Q: One target alanine, near the end of a helix, is touched by both CDR1 and CDR3 of a nanobody. What surrounds it in this putative type I site-specific deoxyribonuclease of the HsdR family, from Bacillaceae?

The target sequence is: MIPNRLQYPFYQLFQQLLPDEEHKDAIDALTHLVTDIIAEESLAIDWVNKEDVKREMRKKIKKQLRASIIPKDQLESVTQQIMSLAMVHYKR

The starting nanobody, numbered sequentially along its chain, is: QVQLQESGGGLVQAGGSLRLSCAASGSISSIISMGWYRQAPGKQRELVAVIFESSKRYADSVKGRFTISRDNAKNTVYLQMDSLRPEDTAVYYCNANVDSRDVEEYWGQGTQVTVSS

Backbone model:
Amino acid sequence: MIPNRLQYPFYQLFQQLLPDEEHKDAIDALTHLVTDIIAEESLAIDWVNKEDVKREMRKKIKKQLRASIIPKDQLESVTQQIMSLAMVHYKR
Amino acid sequence: QVQLQESGGGLVQAGGSLRLSCAASGSISSIISMGWYRQAPGKQRELVAVIFESSKRYADSVKGRFTISRDNAKNTVYLQMDSLRPEDTAVYYCNANVDSRDVEEYWGQGTQVTVSS
Repeated sequence: MIPNRLQYPFYQLFQQLLPDEEHKDAIDALTHLVTDIIAEESLAIDWVNKEDVKREMRKKIKKQLRASIIPKDQLESVTQQIMSLAMVHYKR
Repeated sequence: QVQLQESGGGLVQAGGSLRLSCAASGSISSIISMGWYRQAPGKQRELVAVIFESSKRYADSVKGRFTISRDNAKNTVYLQMDSLRPEDTAVYYCNANVDSRDVEEYWGQGTQVTVSS
């Protein structure tokens, strides 16, 4: 994929987590899956200040990561990094 | 709805090989990953291998001996188990994750693998 400006920080995160060339398609898929969730959930007005929206976004992201090749012992840490990126880059 | 049907388990001597198969049916276009877990008596179920897109991940205890692969035409995932050891004895479960607005996890019934000394 060619990530857009909103996707690029997440694409970089997954590249760092999965550096081997064999993971190129997985990185593309994870970037799409995660940014689609964020794009949909961030449509709520002032969502960065709404705990119910953040909680739902986090839950959906974590489930997607658990369904992939991300090791179980890294799920909480990676989810937290994705939430931090979302609050910075998808804030309006 | 996804149904998973495992096959290929059995009794084998240490050093031998087995090939497990897991055929998926139903709403298979929504499957995002498939894999194998195993559970020995008195132990927790542990990941053996998972395939997501073209990427694969293995438990450290099976790296170099087990290979996960997928035949997309048959919607089937395989676990080739070589150089089997008595400690590989377990019930092996097929697992699939399905994305249908929320990620749902599906499990097969399990197939027994017994490795004798």

A: That alanine is the target's A67. It shares a helix with K63 and Q64 and leads into a loop running from S68 to P71. A second helical stretch, from E22 to L33, completes the site and faces the nanobody's CDR2. All structures and binding effects here are predictions and may be mistaken.

Q: Each step is compared with the baseline, the best design so far. What does D102E do in CDR3?

A: Computed binding is essentially unchanged, so the baseline stays. The longer glutamate keeps aspartate's salt bridge to target K63, suggesting that either acid can reach it. Elsewhere, binder S55 loses its hydrogen bond to the backbone of target E22.

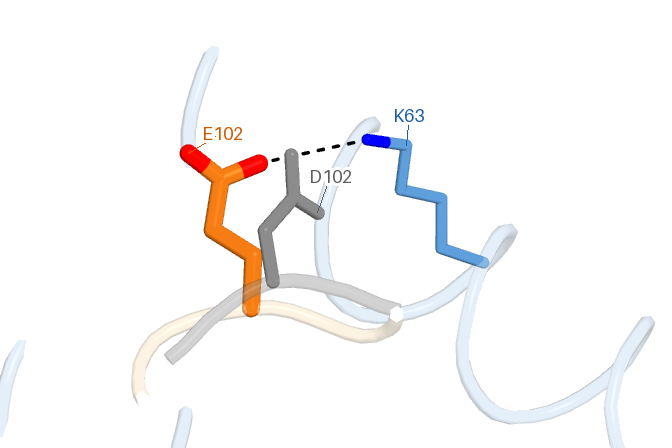
D102E is shown beside target K63, with the old side chain in gray, the new one in orange and the target in blue. Dashes in these pictures mark polar contacts in a single prediction; the description keeps to bonds found in a majority of the models.

Q: What about F52S in CDR2?

A: It is expected to reduce affinity sharply. The phenylalanine lies against target A26, A29, L30, L33, S68 and I69, spanning helix and loop. With serine, no reliable binding arrangement emerges, probably because so small and polar a group leaves that largely nonpolar patch uncovered.

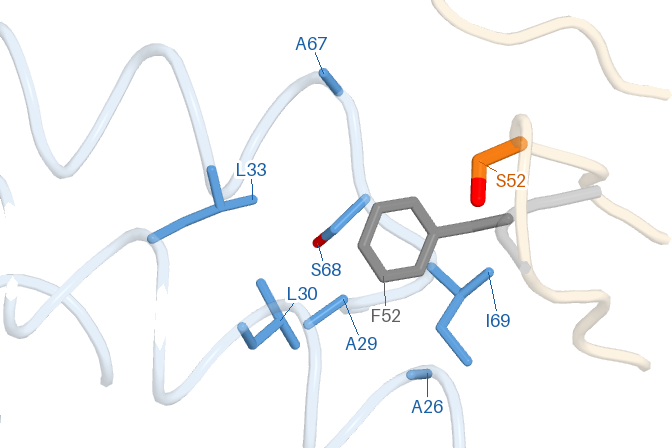
F52S is shown among target A26, A29, L30, L33, S68 and I69.

Q: And S55Y, in the same loop?

A: Computed binding goes down steeply. The serine hydrogen-bonds to target H23 and the backbone of E22 while nestling against H23 and I69. The variant cannot be placed with confidence, and a tyrosine ring may simply be too large there.

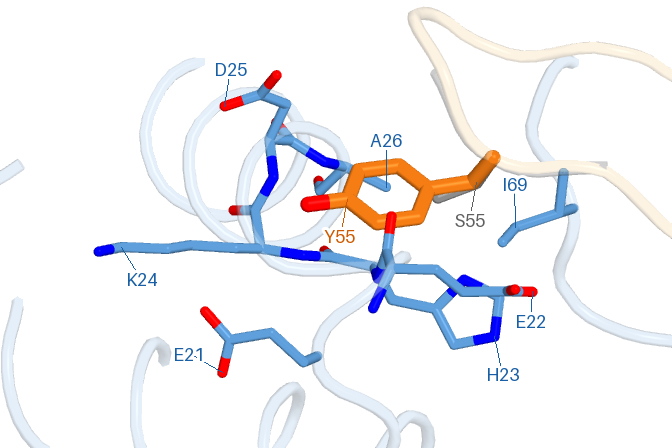
S55Y is overlaid on the earlier design's pose, near target E22, H23 and I69.

Q: How does F52Y+K56G+N97D+D102S fare?

A: The combination is expected to reduce affinity greatly. In the baseline's CDR2, F52 covers the nonpolar patch and K56 only grazes target H23. In CDR3, N97 rests on target A67 and D102 pairs with K63. Serine cannot keep that salt bridge, but the variant has no dependable pose, and no single substitution can be blamed.

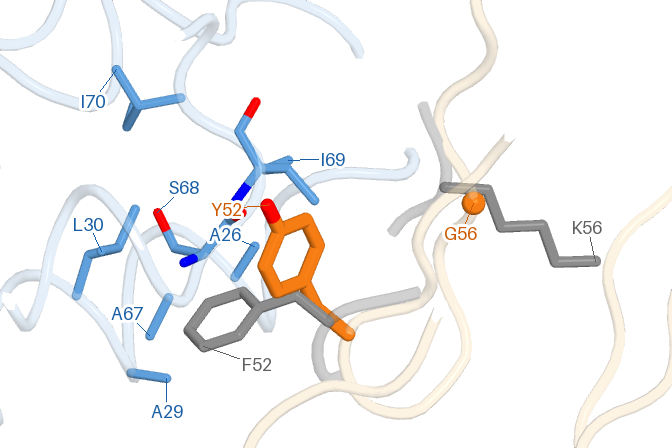
F52Y and K56G are overlaid on the earlier design's pose, with target A26, A29, L30 and I69 among the residues drawn.

Q: What happens with S54R in CDR2?

A: Computed binding holds about level, and the substitution is not kept. The serine only brushes target E22 and D25, whereas arginine forms a salt bridge with D25. Such a bridge may gain little because both charges already interact well with water.

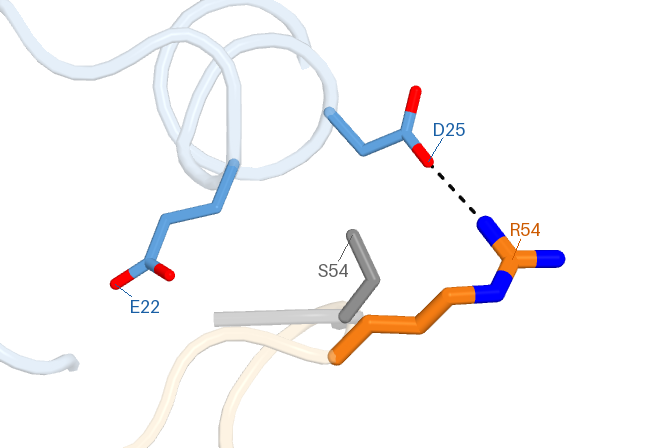
S54R is shown with target E22 and D25.

Q: What does S33W do in CDR1?

A: A large drop in affinity is expected. Binder S33 hydrogen-bonds to the backbone of target A67, and with tryptophan the complex has no convincing arrangement. The bulky ring probably cannot reproduce that close polar contact.

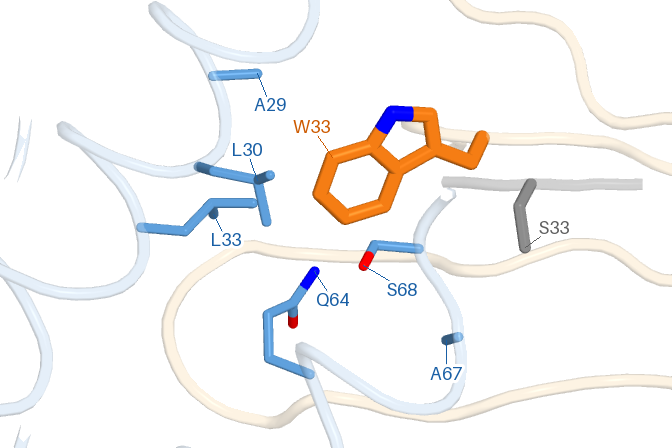
S33W is shown near target L30, L33, Q64, A67 and S68.

Q: Back in CDR2, what about S55P?

A: Computed binding falls a long way, and the pose becomes uncertain. Proline has no hydroxyl or backbone NH to offer target H23 and E22, and it constrains the loop. Together with S55Y, this suggests that the spot needs serine's hydrogen bonding as well as its compactness.

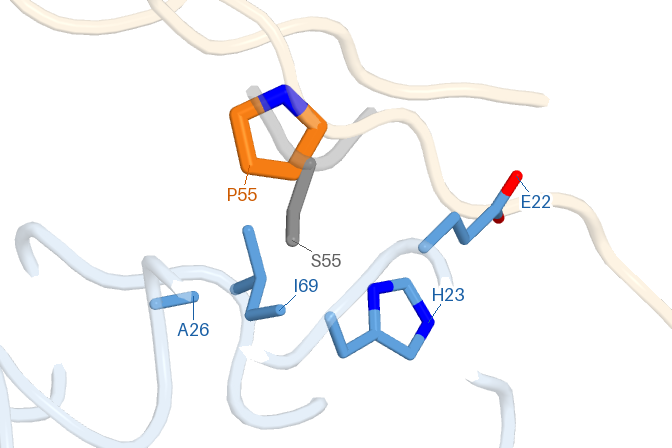
S55P is shown with target E22, H23, A26 and I69.

Q: What comes of E53M+S54Y+R57Y+V103S?

A: These substitutions are expected to reduce affinity severely. In the baseline's CDR2, E53 lies along target D25, A26 and A29, S54 makes only glancing contact, and R57 rests on I69 and P71 while hydrogen-bonding to the I69 backbone. V103 in CDR3 touches target K63, Q64 and A67. Both sides of the interface change at once, and without a trustworthy pose the cause stays unresolved.

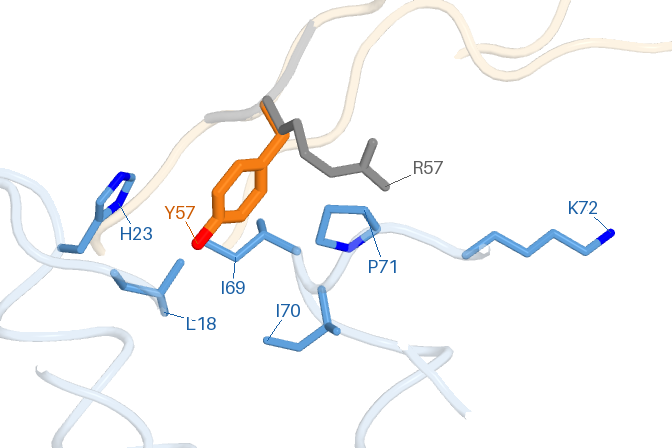
R57Y is overlaid on the earlier design's pose, near target H23, I69 and P71.

Q: And V103H on its own?

A: Computed binding goes down, plainly though less drastically. Histidine keeps valine's contacts with target K63 and Q64 but loses A67, and neighbouring binder D102 loses its salt bridge to K63. A compact nonpolar side chain seems to sit better against this helix.

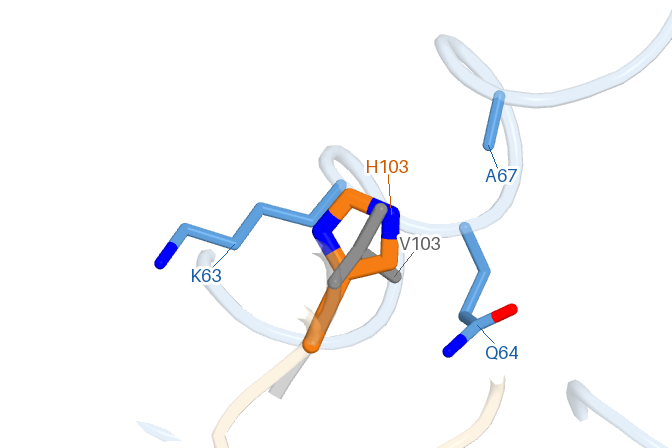
V103H is shown beside target K63, Q64 and A67.

Q: What does S55M+R57M do to CDR2?

A: It is expected to reduce affinity heavily, and no clear binding mode remains. Methionine's side chain cannot replace the hydrogen bonds that S55 makes to target E22 and H23, or that R57 makes to the I69 backbone. Since other changes at 55 are damaging alone, this says little about R57 itself.

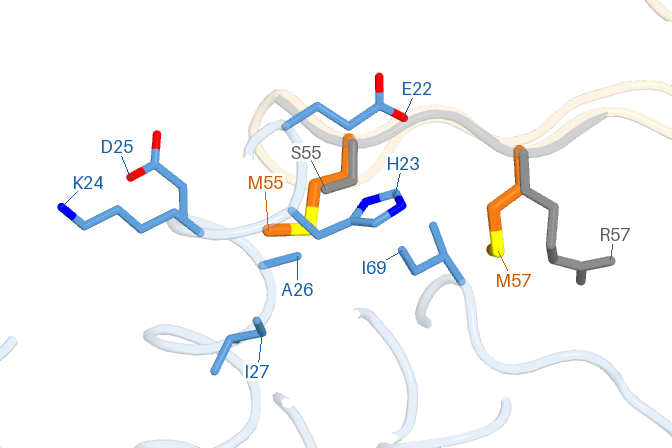
S55M and R57M are overlaid on the earlier design's pose, near target E22, H23 and I69.

Q: How about F52V?

A: Computed binding goes down dramatically, and the pose is again unreliable. Valine is nonpolar but probably too short to reach from target A26 and L30 across to S68 and I69 as the ring does. Hydrophobicity alone appears insufficient.

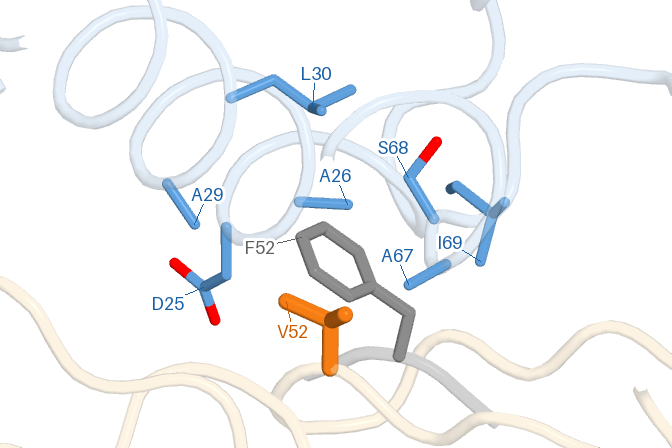
F52V is shown among target A26, A29, L30, S68 and I69.

Q: What is the effect of S33G?

A: Expected affinity falls sharply. The hydrogen bond to the backbone of target A67 disappears, leaving glycine with only a faint contact there. Both removing and enlarging this side chain are costly, which points to the serine hydroxyl and its placement.

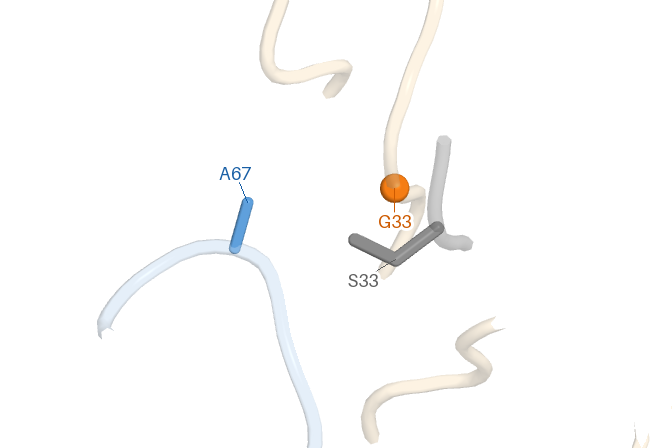
S33G is shown next to target A67.

Q: And I32L, next door in CDR1?

A: This is expected to enhance affinity, and it becomes the baseline. Isoleucine touches target A67, while leucine keeps that contact and also reaches target L33. The two side chains are the same size, so branching farther from the backbone probably gives a better fit to this nonpolar surface.

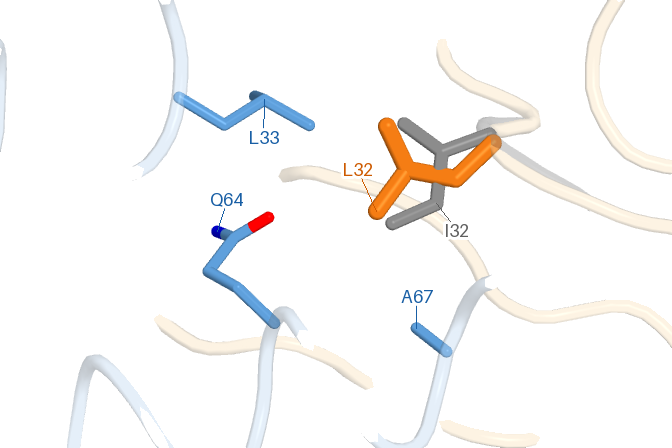
I32L is shown with target L33, Q64 and A67.

Q: With L32 in place, what does S33Y do?

A: Computed binding goes down by a wide margin. Tyrosine leans on target A67 and S68 but gives up the backbone hydrogen bond. Binder S54 also loses a hydrogen bond that it makes to the E22 backbone in this baseline, and D102 parts from target K63. A new salt bridge from binder R101 to target E40 does not compensate. The ring may be shifting the whole nanobody.

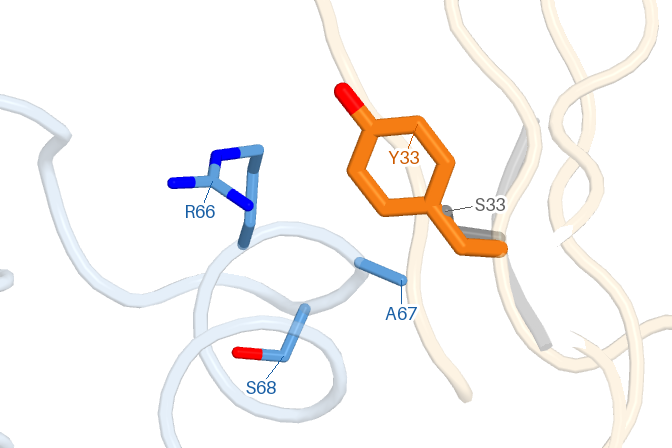
S33Y is shown beside target R66, A67 and S68.

Q: What about S33G+S55D?

A: The pair is expected to reduce affinity strongly, with no credible pose. Glycine cannot keep the side-chain bond to target A67, and aspartate puts a negative charge where serine bonds to H23 and the backbone of acidic E22. S33G is already very costly alone, so the aspartate's share is unknown.

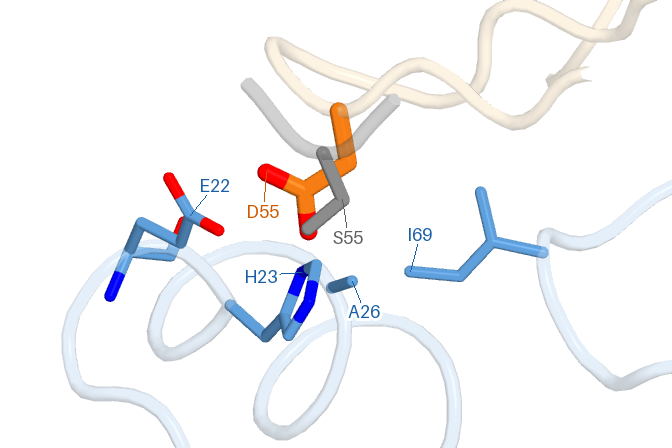
S55D is shown with target E22, H23, A26 and I69.

Q: How does F52Y+E53F turn out?

A: Computed binding goes up, and both substitutions join the baseline. Tyrosine keeps the ring against target A26, A29, L30 and S68, gaining A67 and losing I69. At 53, glutamate's contacts with target D25, A26 and A29 shrink to A29 alone. Binder D102 also sits less snugly against K63.

The contacts do not clearly explain the gain, though removing a negative charge beside D25 may help. Neither substitution can take sole credit, but tyrosine at 52 is evidently acceptable in this setting, despite its presence in an earlier unfavorable combination.

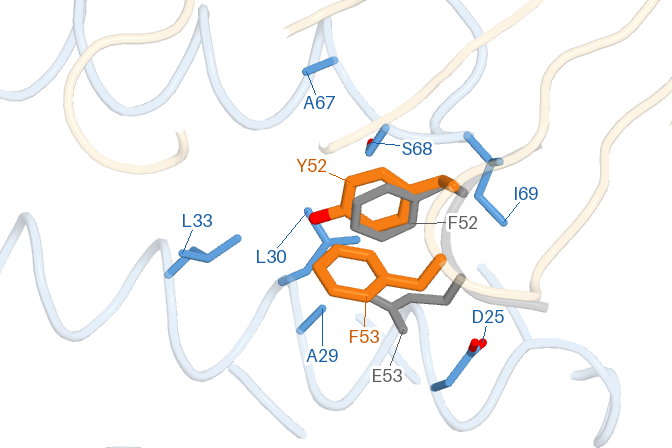
F52Y and E53F are shown with target D25, A29, L30, A67, S68 and I69.

Q: What does I28T+F53R+N97Y+V98A do?

A: It is expected to enhance affinity, and the whole set is carried forward. Arginine at 53 extends from target A29 to A26 and D25, bringing positive charge near an acid, although no salt bridge is predicted. Tyrosine at 97 keeps asparagine's contact with target A67 and adds R66. Positions 28 in CDR1 and 98 in CDR3 have no persistent target contact before or after.

Elsewhere, the hydrogen bond to the target's E22 backbone from S55 is lost, the backbone of binder K56 bonds to E22, and binder D99 regains a hydrogen bond to target Q64. Broader coverage at 53 and 97 is a plausible explanation, but the individual effects cannot be separated.

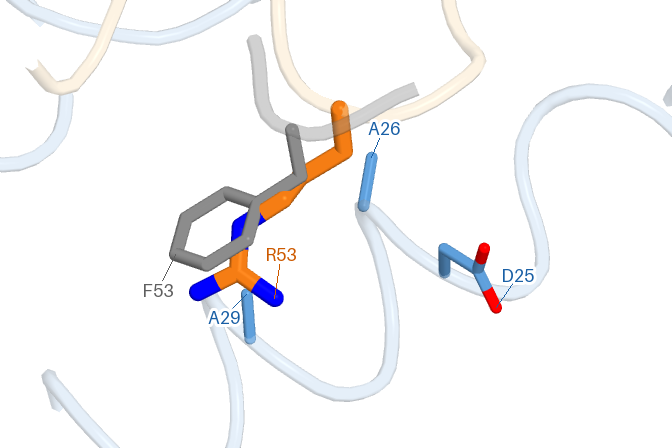
F53R is shown along target D25, A26 and A29.

Q: Which design comes out best overall?

A: The one carrying I28T+I32L+F52Y+E53R+N97Y+V98A relative to the start. Its computed binding is far stronger, and its interface is predicted with confidence.

Its sequence is: QVQLQESGGGLVQAGGSLRLSCAASGSTSSILSMGWYRQAPGKQRELVAVIYRSSKRYADSVKGRFTISRDNAKNTVYLQMDSLRPEDTAVYYCNAYADSRDVEEYWGQGTQVTVSS

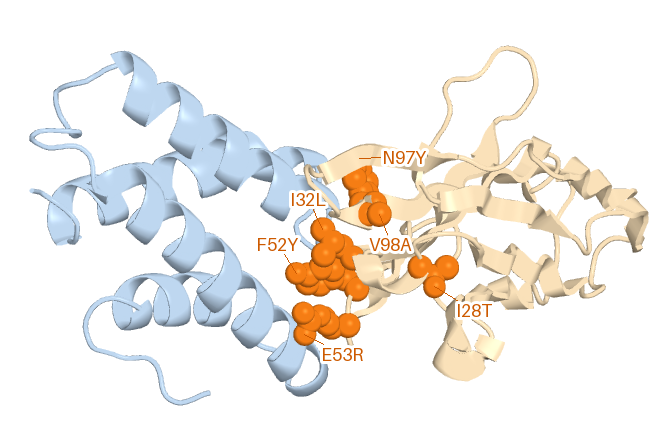
The whole final complex is shown with the target in pale blue, the binder in pale orange and the side chains that differ from the start as orange spheres.

Q: What does this target want from a binder?

A: The predictions favor an aromatic ring at binder position 52, covering the patch between target A26 and L30 and the loop at S68. They favor serine at 33, bonding to the target's A67 backbone, and at 55, bonding to H23. Leucine is preferred to isoleucine at 32, beside A67, though its extra contact with target L33 does not persist in the final model.

Around this core, the best design uses arginine at 53 along target D25 to A29 and tyrosine at 97 over R66 and A67, both supported only in combination. It retains R57 on the target's I69 and P71, D99 bonding to Q64, and a compact V103 against K63, whose salt bridge can come from either acid at 102.

The predictions argue against small side chains at 52, glycine or large rings at 33, tyrosine or proline at 55, and histidine at 103. An added salt bridge from 54 brings no clear computed gain, so close fit and well-placed hydrogen bonds deserve priority.